Changes to a minibinder against bacterial 8-oxo-dGTP diphosphatase

A phenylalanine in a loop of the target, a bacterial 8-oxo-dGTP diphosphatase, lay where several helices of an 87-residue minibinder came together. All structures here were predicted, and every statement about binding was computed from their interfaces, not measured.

Target sequence: MSINHSIAGIVRRDGKFLIAKRKPGGALSEKWEFPGGKVEQGETDREAIIREWDEEFRIDVEPGVFICSGTFSHKGKDFLLSAYEVTLLSENFQLLEHTEIQWKTMDTIEKMDVADSDRGLFSQIKEFYSLN

Starting binder: GVEDLTDSEKNALYKHFGLTPKTLEKAFEELKFDDPENIKHLKLHIRIADGGATAEEAKEFIQVMKKKSAKEISAMNKLMRAAKKLQ

Folding the sequences together gives this model.
């Protein structure tokens, strides 16, 4: 029995946010996202953040504070998405699930082809960082 | 109030949500956090984040979140907003 929720990692540097483009062929094919993934049974959100960033980038991270949560629907199923601040402990990215990473302002990210679930968090992320 | 949370729940708030004991106590006072439903939903959110929620508990929480409008925010979000103002 899996719990239907995912985490997203928000990495902010000099007013810009790390955003990554998914590889073709998956459920979020070629969409931009704040990197993350499903939380596994028995796993804490913080453990899932560390595991997903290792799996997707081979990057060690330190999970930070909770920012916000939202719900989204995918193929008729409902999921919880929780966003956390993330600090990079290294920057030697290997792109195992993505084709590209970029550092962009929220204004720019809002105009990109971002996954619907992540787009649903924009207003709360902007509020957390006091952006307009 | 904050007395409705166990030590384990408080520790989860410190570790996973970045609250300090002082900030948590003040945020609970600011919100007058006495509504049993808000406490229940806060506890569910904590269990989800801490890996302890059952599938049924997670489904229950997701349905609660879906019913909230853009003007209604979760108990956790209310707490985090209050805590941020205290910084």
């Amino acid at each position: 029995m899996s719990i239907n929720h995912s985490i997203a990692g928000i990495v902010r540097r000099d007013g810009k946010f790390l955003i990554a483009k998914r590889k073709p062929g998956g459920a979020l094919s070629e969409k931009w996202e704040f990197p993350g993934g499903k939380v596994e049974q028995g796993e804490t959100d913080r453990e899932a953040i560390i595991r997903e960033w290792d799996e997707e980038f081979r990057i060690d991270v330190e999970p930070g504070v909770f920012i916000c949560s939202g719900t989204f629907s995918h193929k008729g199923k409902d999921f919880l998405l929780s966003a956390y601040e993330v600090t990079l402990l290294s920057e030697n990215f290997q792109l195992l699930e993505h084709t590209e990473i970029q550092w962009k302002t929220m204004d720019t990210i809002e105009k990109m082809d971002v996954a619907d679930s992540d787009r649903g968090l924009f207003s709360q992320i902007k509020e957390f960082y006091s952006l307009n | 109030g904050v007395e409705d949370l166990t030590d384990s729940e408080k520790n989860a708030l410190y570790k996973h949500f970045g609250l300090t004991p002082k900030t948590l106590e003040k945020a609970f006072e600011e919100l007058k956090f006495d509504d049993p439903e808000n406490i229940k939903h806060l506890k569910l959110h904590i269990r989800i984040a801490d890996g302890g929620a059952t599938a049924e508990e997670a489904k229950e929480f997701i349905q609660v979140m879906k019913k909230k409008s853009a003007k209604e925010i979760s108990a956790m979000n209310k707490l985090m907003r209050a805590a941020k103002k205290l910084q």

That residue, target Phe66, met binder Phe17, His45, Met76 and Met80. Binder Ile48, Phe61 and Ile62 gathered around target Leu80 on a strand. Each candidate was made by changing the working design, the best binder so far.

The first candidate combined His16Lys, Phe33Tyr and Leu42Tyr. His16, in helix 1, had rested against target Thr44 and Arg46, while Phe33 in a loop and Leu42 in helix 3 had no lasting target contact. Predicted affinity decreased sharply. The binder shifted, Lys16 only grazed target Phe66 and Tyr84, and neither new tyrosine engaged. Position 16 was the natural suspect, but the tyrosines could have disturbed the binder's own packing.

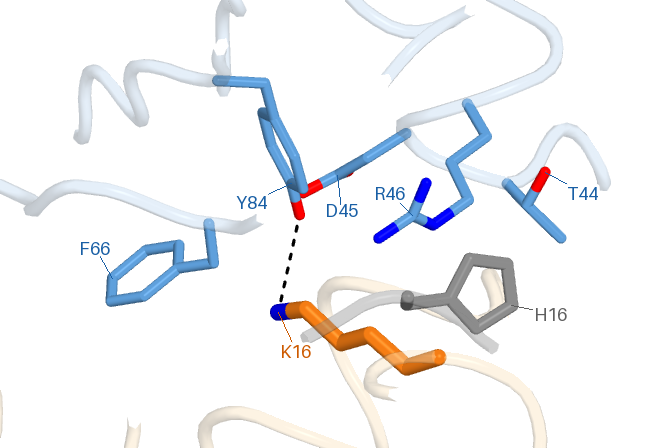
His16Lys, with the old side chain gray, the new one orange, and target Thr44, Asp45, Arg46, Phe66 and Tyr84 blue. Dashes in these pictures mark polar contacts in a single prediction; the text counts only contacts that most of the models share.

Met80Ala shortened a helix 5 side chain that had leaned on target Phe66. The result was a large decrease in predicted affinity, and the binder could no longer be placed reliably. Alanine probably lacked the reach to cover the aromatic ring.

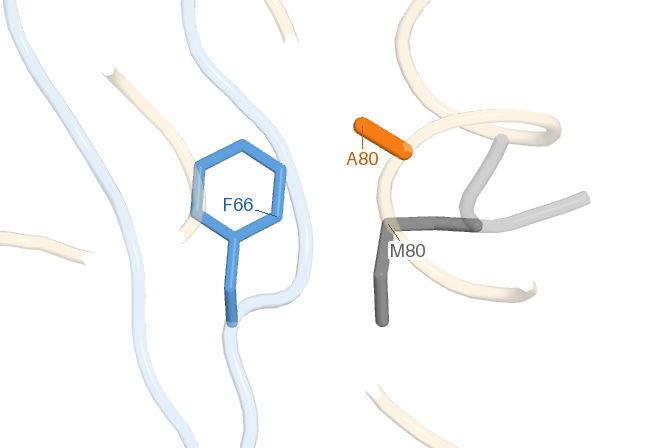
Met80Ala beside target Phe66.

Asp50Asn removed a negative charge from helix 3, where the aspartate had brushed target Thr44. Predicted affinity increased, and this became the working design. Asn50 remained just as peripheral, but binder His16 gained a backbone hydrogen bond with target Phe66 and binder Arg81 settled against target Glu127, while some packing elsewhere was lost. Reduced repulsion from target Glu43 and Asp45 was a possible reason.

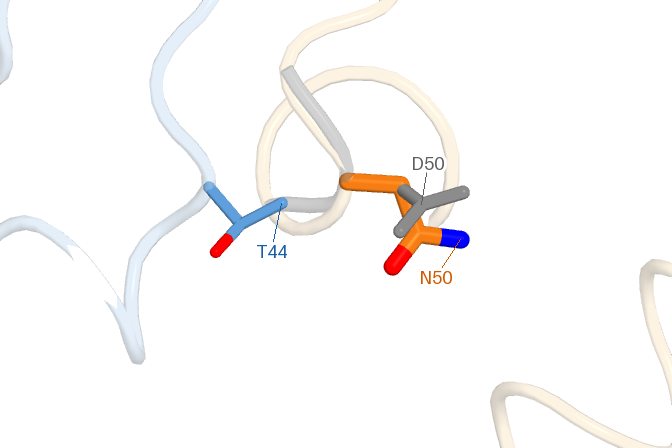
Asp50Asn near target Thr44.

In helix 4, Met65Gln replaced a residue lying against target Ser69. Predicted affinity fell steeply. Gln65 met target Thr71 instead, and the backbone bond between binder His16 and target Phe66 disappeared. A polar amide may have been costly to bury against this strand without a hydrogen-bond partner.

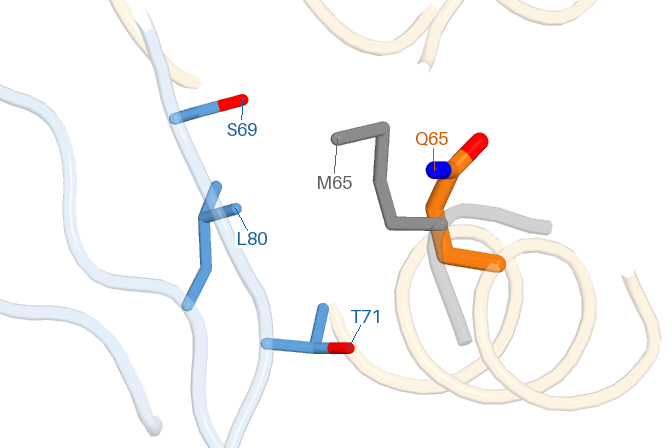
Met65Gln with target Ser69, Thr71 and Leu80.

Phe33Tyr, His45Lys and Arg81Asn came together. Phe33 had no steady partner on the target, His45 in helix 3 had touched target Phe66, and Arg81 in helix 5 had formed a salt bridge with target Glu127. Predicted affinity increased, and all three changes were carried forward. Lys45 kept the Phe66 contact and hydrogen-bonded to target Ser69 and Ser82. Asn81 bonded to the backbone of target Phe66 and Ile67 and lay against target Phe128, while Tyr33 stayed uninvolved. Lysine's long, amine-tipped chain and asparagine's compact amide seemed suited to these polar groups beside aromatic rings, though no single change could be credited.

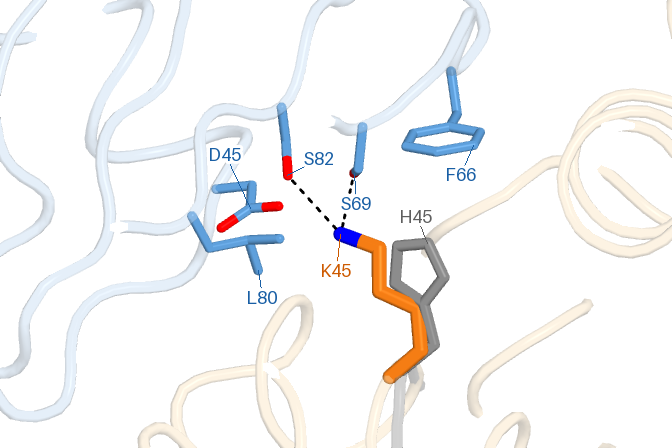
His45Lys among target Asp45, Phe66, Ser69, Leu80 and Ser82.

The next candidate carried His16Trp, Lys45Ser and Gly51Leu. His16 had by now only skimmed target Thr44 and Arg46, Lys45 had engaged target Phe66, Ser69 and Ser82, and the loop residue Gly51 had grazed target Gly42, Glu43 and Thr44. Predicted affinity decreased greatly, and no dependable arrangement of the complex emerged. Serine was probably too short to replace lysine, and the bulkier residues may have added crowding.

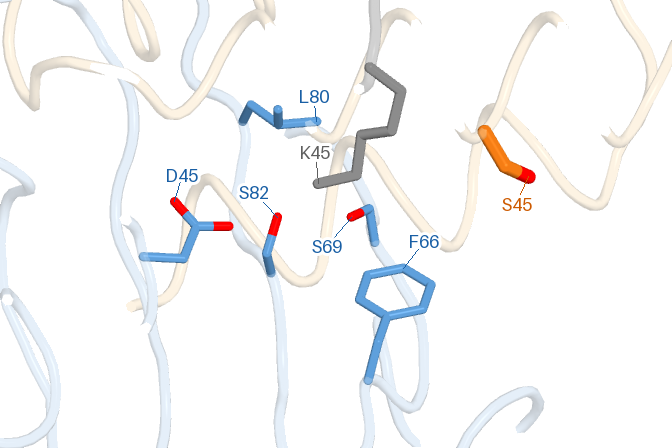
Lys45Ser, laid onto the earlier design's pose, with target Asp45, Phe66, Ser69, Leu80 and Ser82.

Ala58Val enlarged a helix 4 residue that had sat against target Ile3. An increase in predicted affinity made this the working design. Val58 only brushed target Asn4 and His5, binder His16 regained its packing with target Thr44, and binder Lys66 lost packing with target Asp78. These contacts did not clearly explain the gain.

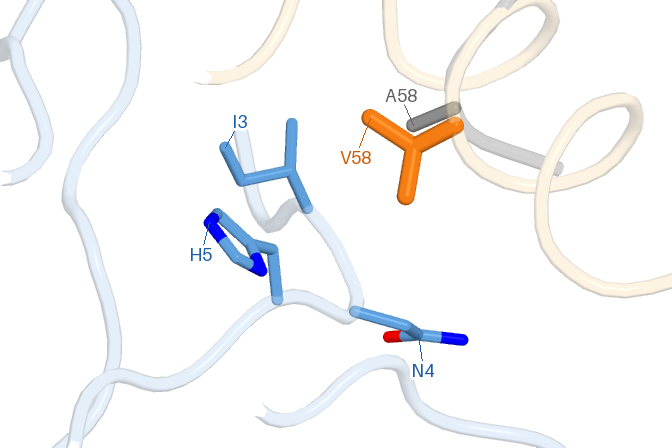
Ala58Val near target Ile3, Asn4 and His5.

Lys84Met altered a loop residue that had lain across target Val65 and Phe128 and paired with target Glu85. Predicted affinity decreased. Met84 made only glancing contact with target Phe66 and Tyr84, and the salt bridge from binder Lys78 to target Glu127 was also lost. The site apparently used both lysine's hydrocarbon stem and its charge, which methionine lacked.

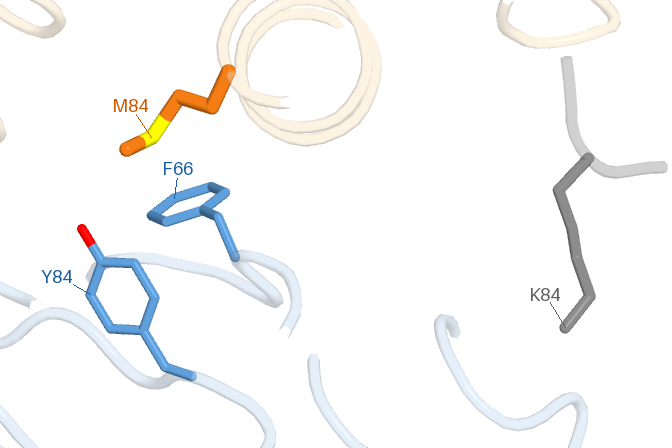
Lys84Met, with the old binder laid onto the new pose, near target Phe66 and Tyr84.

Asn50Gly, Ile62Ala and Asn77Lys were tried as a set. Asn50 had skimmed target Thr44, and Ile62 in helix 4 had nestled among target Thr71, Asp78, Phe79 and Leu80. Asn77 in helix 5 had touched target Cys68 and hydrogen-bonded to target Gln124. Predicted affinity dropped sharply, and the binder's placement became uncertain. Lost hydrophobic bulk, a disrupted hydrogen bond and a helix loosened by glycine were all plausible causes.

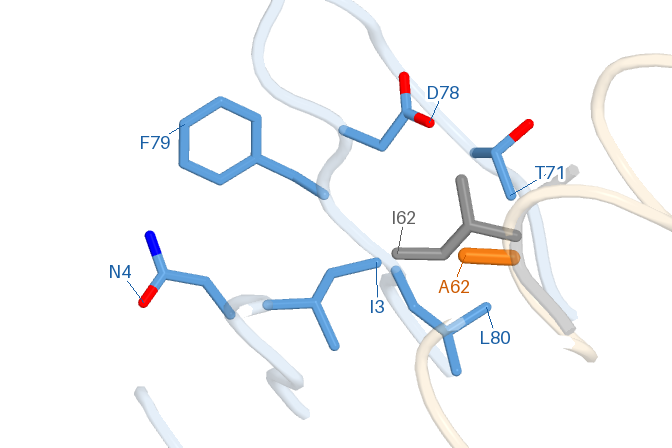
Ile62Ala with target Ile3, Asn4, Thr71, Asp78, Phe79 and Leu80.

Another candidate joined Asn50Thr, Val58Asn and Met80Val. Asn50 had lightly touched target Thr44, Val58 had grazed target Asn4 and His5, and Met80 had covered target Phe66. There was a large decrease in predicted affinity. Thr50 stayed marginal, Asn58 met target Ile3, and Val80 scarcely reached Phe66, whose backbone bond with binder Asn81 was lost. The shorter residue at position 80 probably contributed, as alanine had, although the other changes could not be excluded.

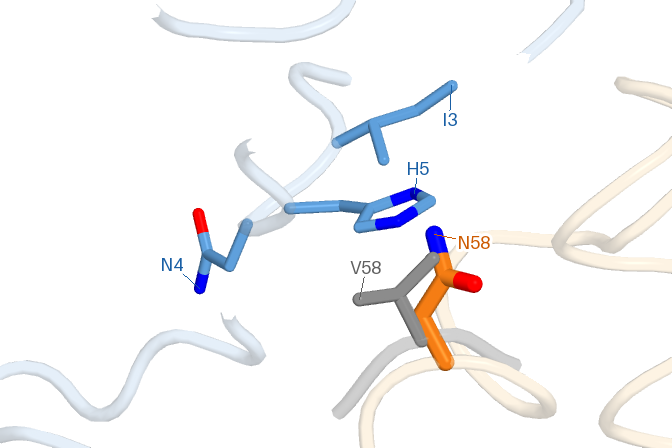
Val58Asn beside target Ile3, Asn4 and His5.

Ile62Val trimmed one carbon from the side chain set among target Thr71, Asp78, Phe79 and Leu80. Predicted affinity was essentially unchanged, and the working design kept isoleucine. Val62 retained the same partners, while binder Lys45 traded its bond to target Ser69 for a salt bridge with target Asp45. Either branched hydrophobic residue seemed sufficient for this patch.

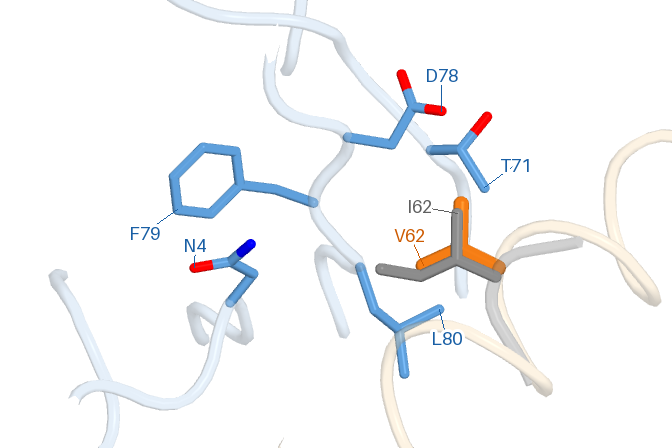
Ile62Val with target Asn4, Thr71, Asp78, Phe79 and Leu80.

Met80Gly removed the side chain resting on target Phe66. Predicted affinity decreased steeply. Gly80 had no lasting target contact, and binder Asn81 lost its bonds to the backbone of target Phe66 and Ile67. New contacts from binder His16 to target Phe66 and Tyr84 did not compensate. Together with alanine and valine, glycine suggested that this position needed methionine's nonpolar reach.

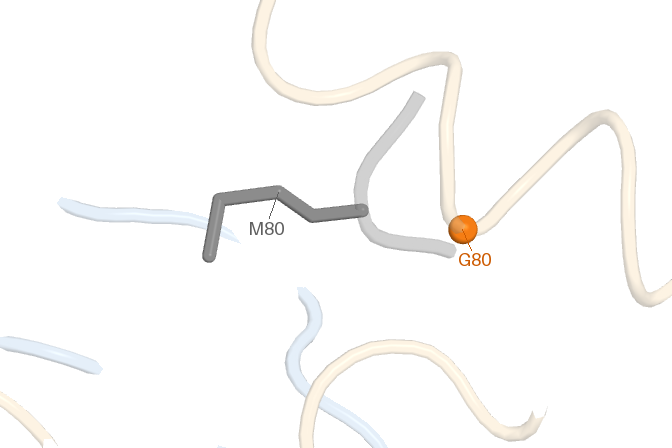
Met80Gly, with the old binder laid onto the new pose and no target residue close enough to draw.

Ala49Ile added bulk in helix 3, where the alanine's backbone had hydrogen-bonded to that of target Asp45. Predicted affinity went down. Ile49 kept the bond and added packing against Asp45, while binder Lys84 lost contact with target Val65. A large hydrophobic group may have been a poor neighbor for the aspartate, so added contact brought no benefit.

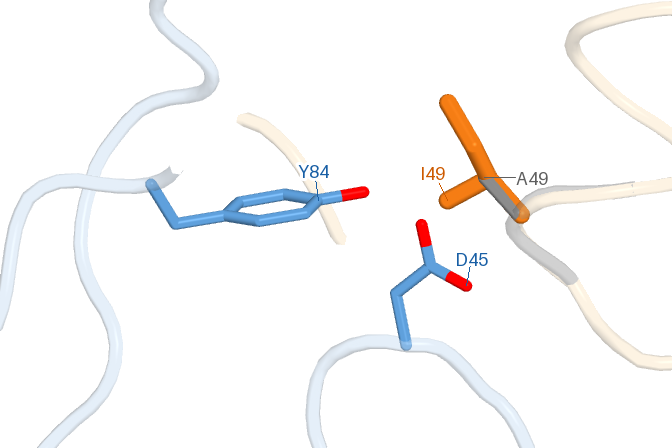
Ala49Ile near target Asp45 and Tyr84.

Met65Phe, Asn77Leu and Leu86Met followed together. Met65 had lain on target Ser69 and Thr71, Asn77 had engaged target Cys68 and Gln124, and Leu86 in the terminal loop had touched target Phe128. The candidate showed a large decrease in predicted affinity. Phe65 spread across target Ser69, Gly70 and Thr71, Leu77 touched Gln124 without a hydrogen bond, and Met86 made no steady contact. The missing bond and the loosened tail may both have mattered, but their effects were not separated from that of the new ring.

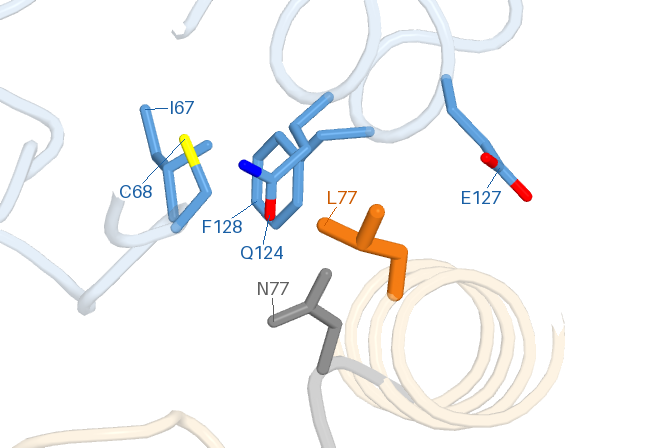
Asn77Leu, with the old binder laid onto the new pose, among target Ile67, Cys68, Gln124, Glu127 and Phe128.

His16Lys was then made alone, replacing the ring that had rested on target Thr44. Predicted affinity decreased. Lys16 only skimmed target Thr44 and Arg46, binder Lys45 lost its bond to target Ser69, and binder Lys84 left target Val65. A positive charge near Arg46 may have been unfavorable, and the earlier tryptophan candidate was also consistent with a preference for histidine's compact ring.

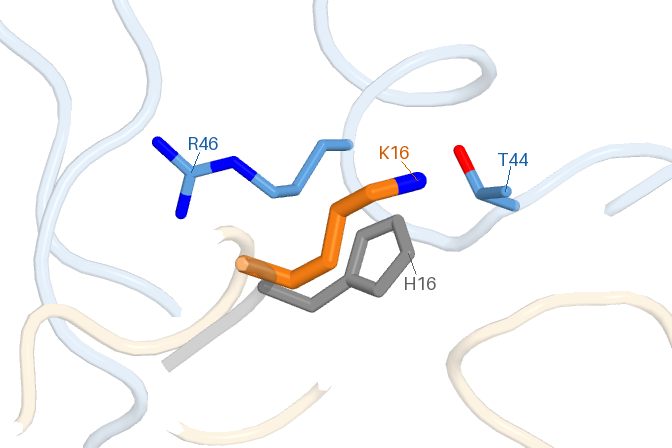
His16Lys beside target Thr44 and Arg46.

Gly51Arg put a long, charged side chain where glycine had brushed target Gly42, Glu43 and Thr44. Predicted affinity fell sharply. Arg51 merely grazed Thr44 and formed no salt bridge with Glu43, while the links from binder Gln63 to target Asp78 and from binder Lys78 to target Glu127 were lost. The loop probably needed glycine's small size or backbone freedom, which would also fit the leucine candidate.

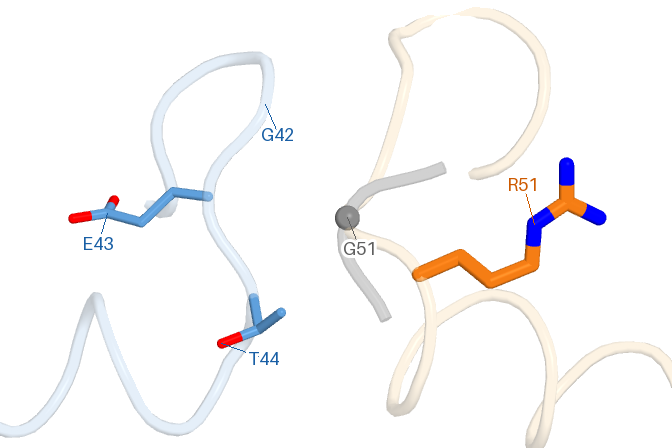
Gly51Arg with target Gly42, Glu43 and Thr44.

The best design overall carried Phe33Tyr, His45Lys, Asp50Asn, Ala58Val and Arg81Asn. Its predicted affinity was far above that of the starting binder, and its interface was modelled with confidence.

Final binder: GVEDLTDSEKNALYKHFGLTPKTLEKAFEELKYDDPENIKHLKLKIRIANGGATAEEVKEFIQVMKKKSAKEISAMNKLMNAAKKLQ

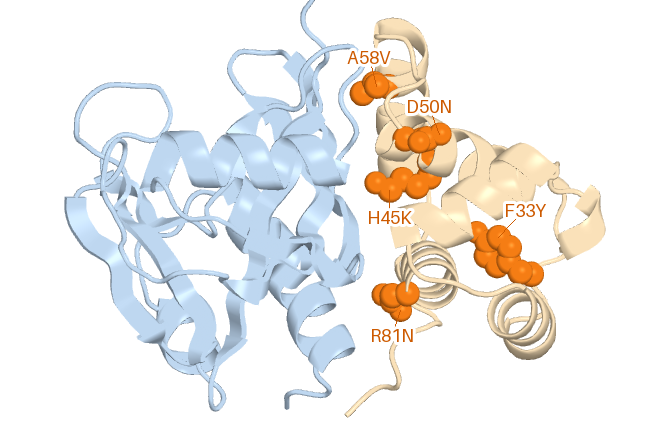
The final complex, with the target pale blue, the binder pale orange and side chains that differ from the start as orange spheres.

The predictions favored a binder that covered target Phe66 and the strand surface around target Leu80 with nonpolar side chains. On the binder, this meant a long methionine at 80, isoleucine or valine at 62 and methionine at 65, supported by Phe17, Ile48 and Phe61, which were never varied. Around these, the predictions favored polar residues with specific partners: binder Lys45 with target Ser69 and Ser82, binder Asn77 with target Gln124, binder Asn81 with the backbone of target Phe66 and Ile67, and binder Lys84 with target Glu85. Of that group, only position 84 was changed alone.

At the binder's rim, the predictions preferred histidine at 16, asparagine over aspartate at 50, valine at 58, and small residues at 49 and 51. They disfavored shortening Met80, putting glutamine at 65 or lysine at 16, replacing the charged Lys84 with methionine, and adding bulk opposite the target stretch from Gly42 to Asp45.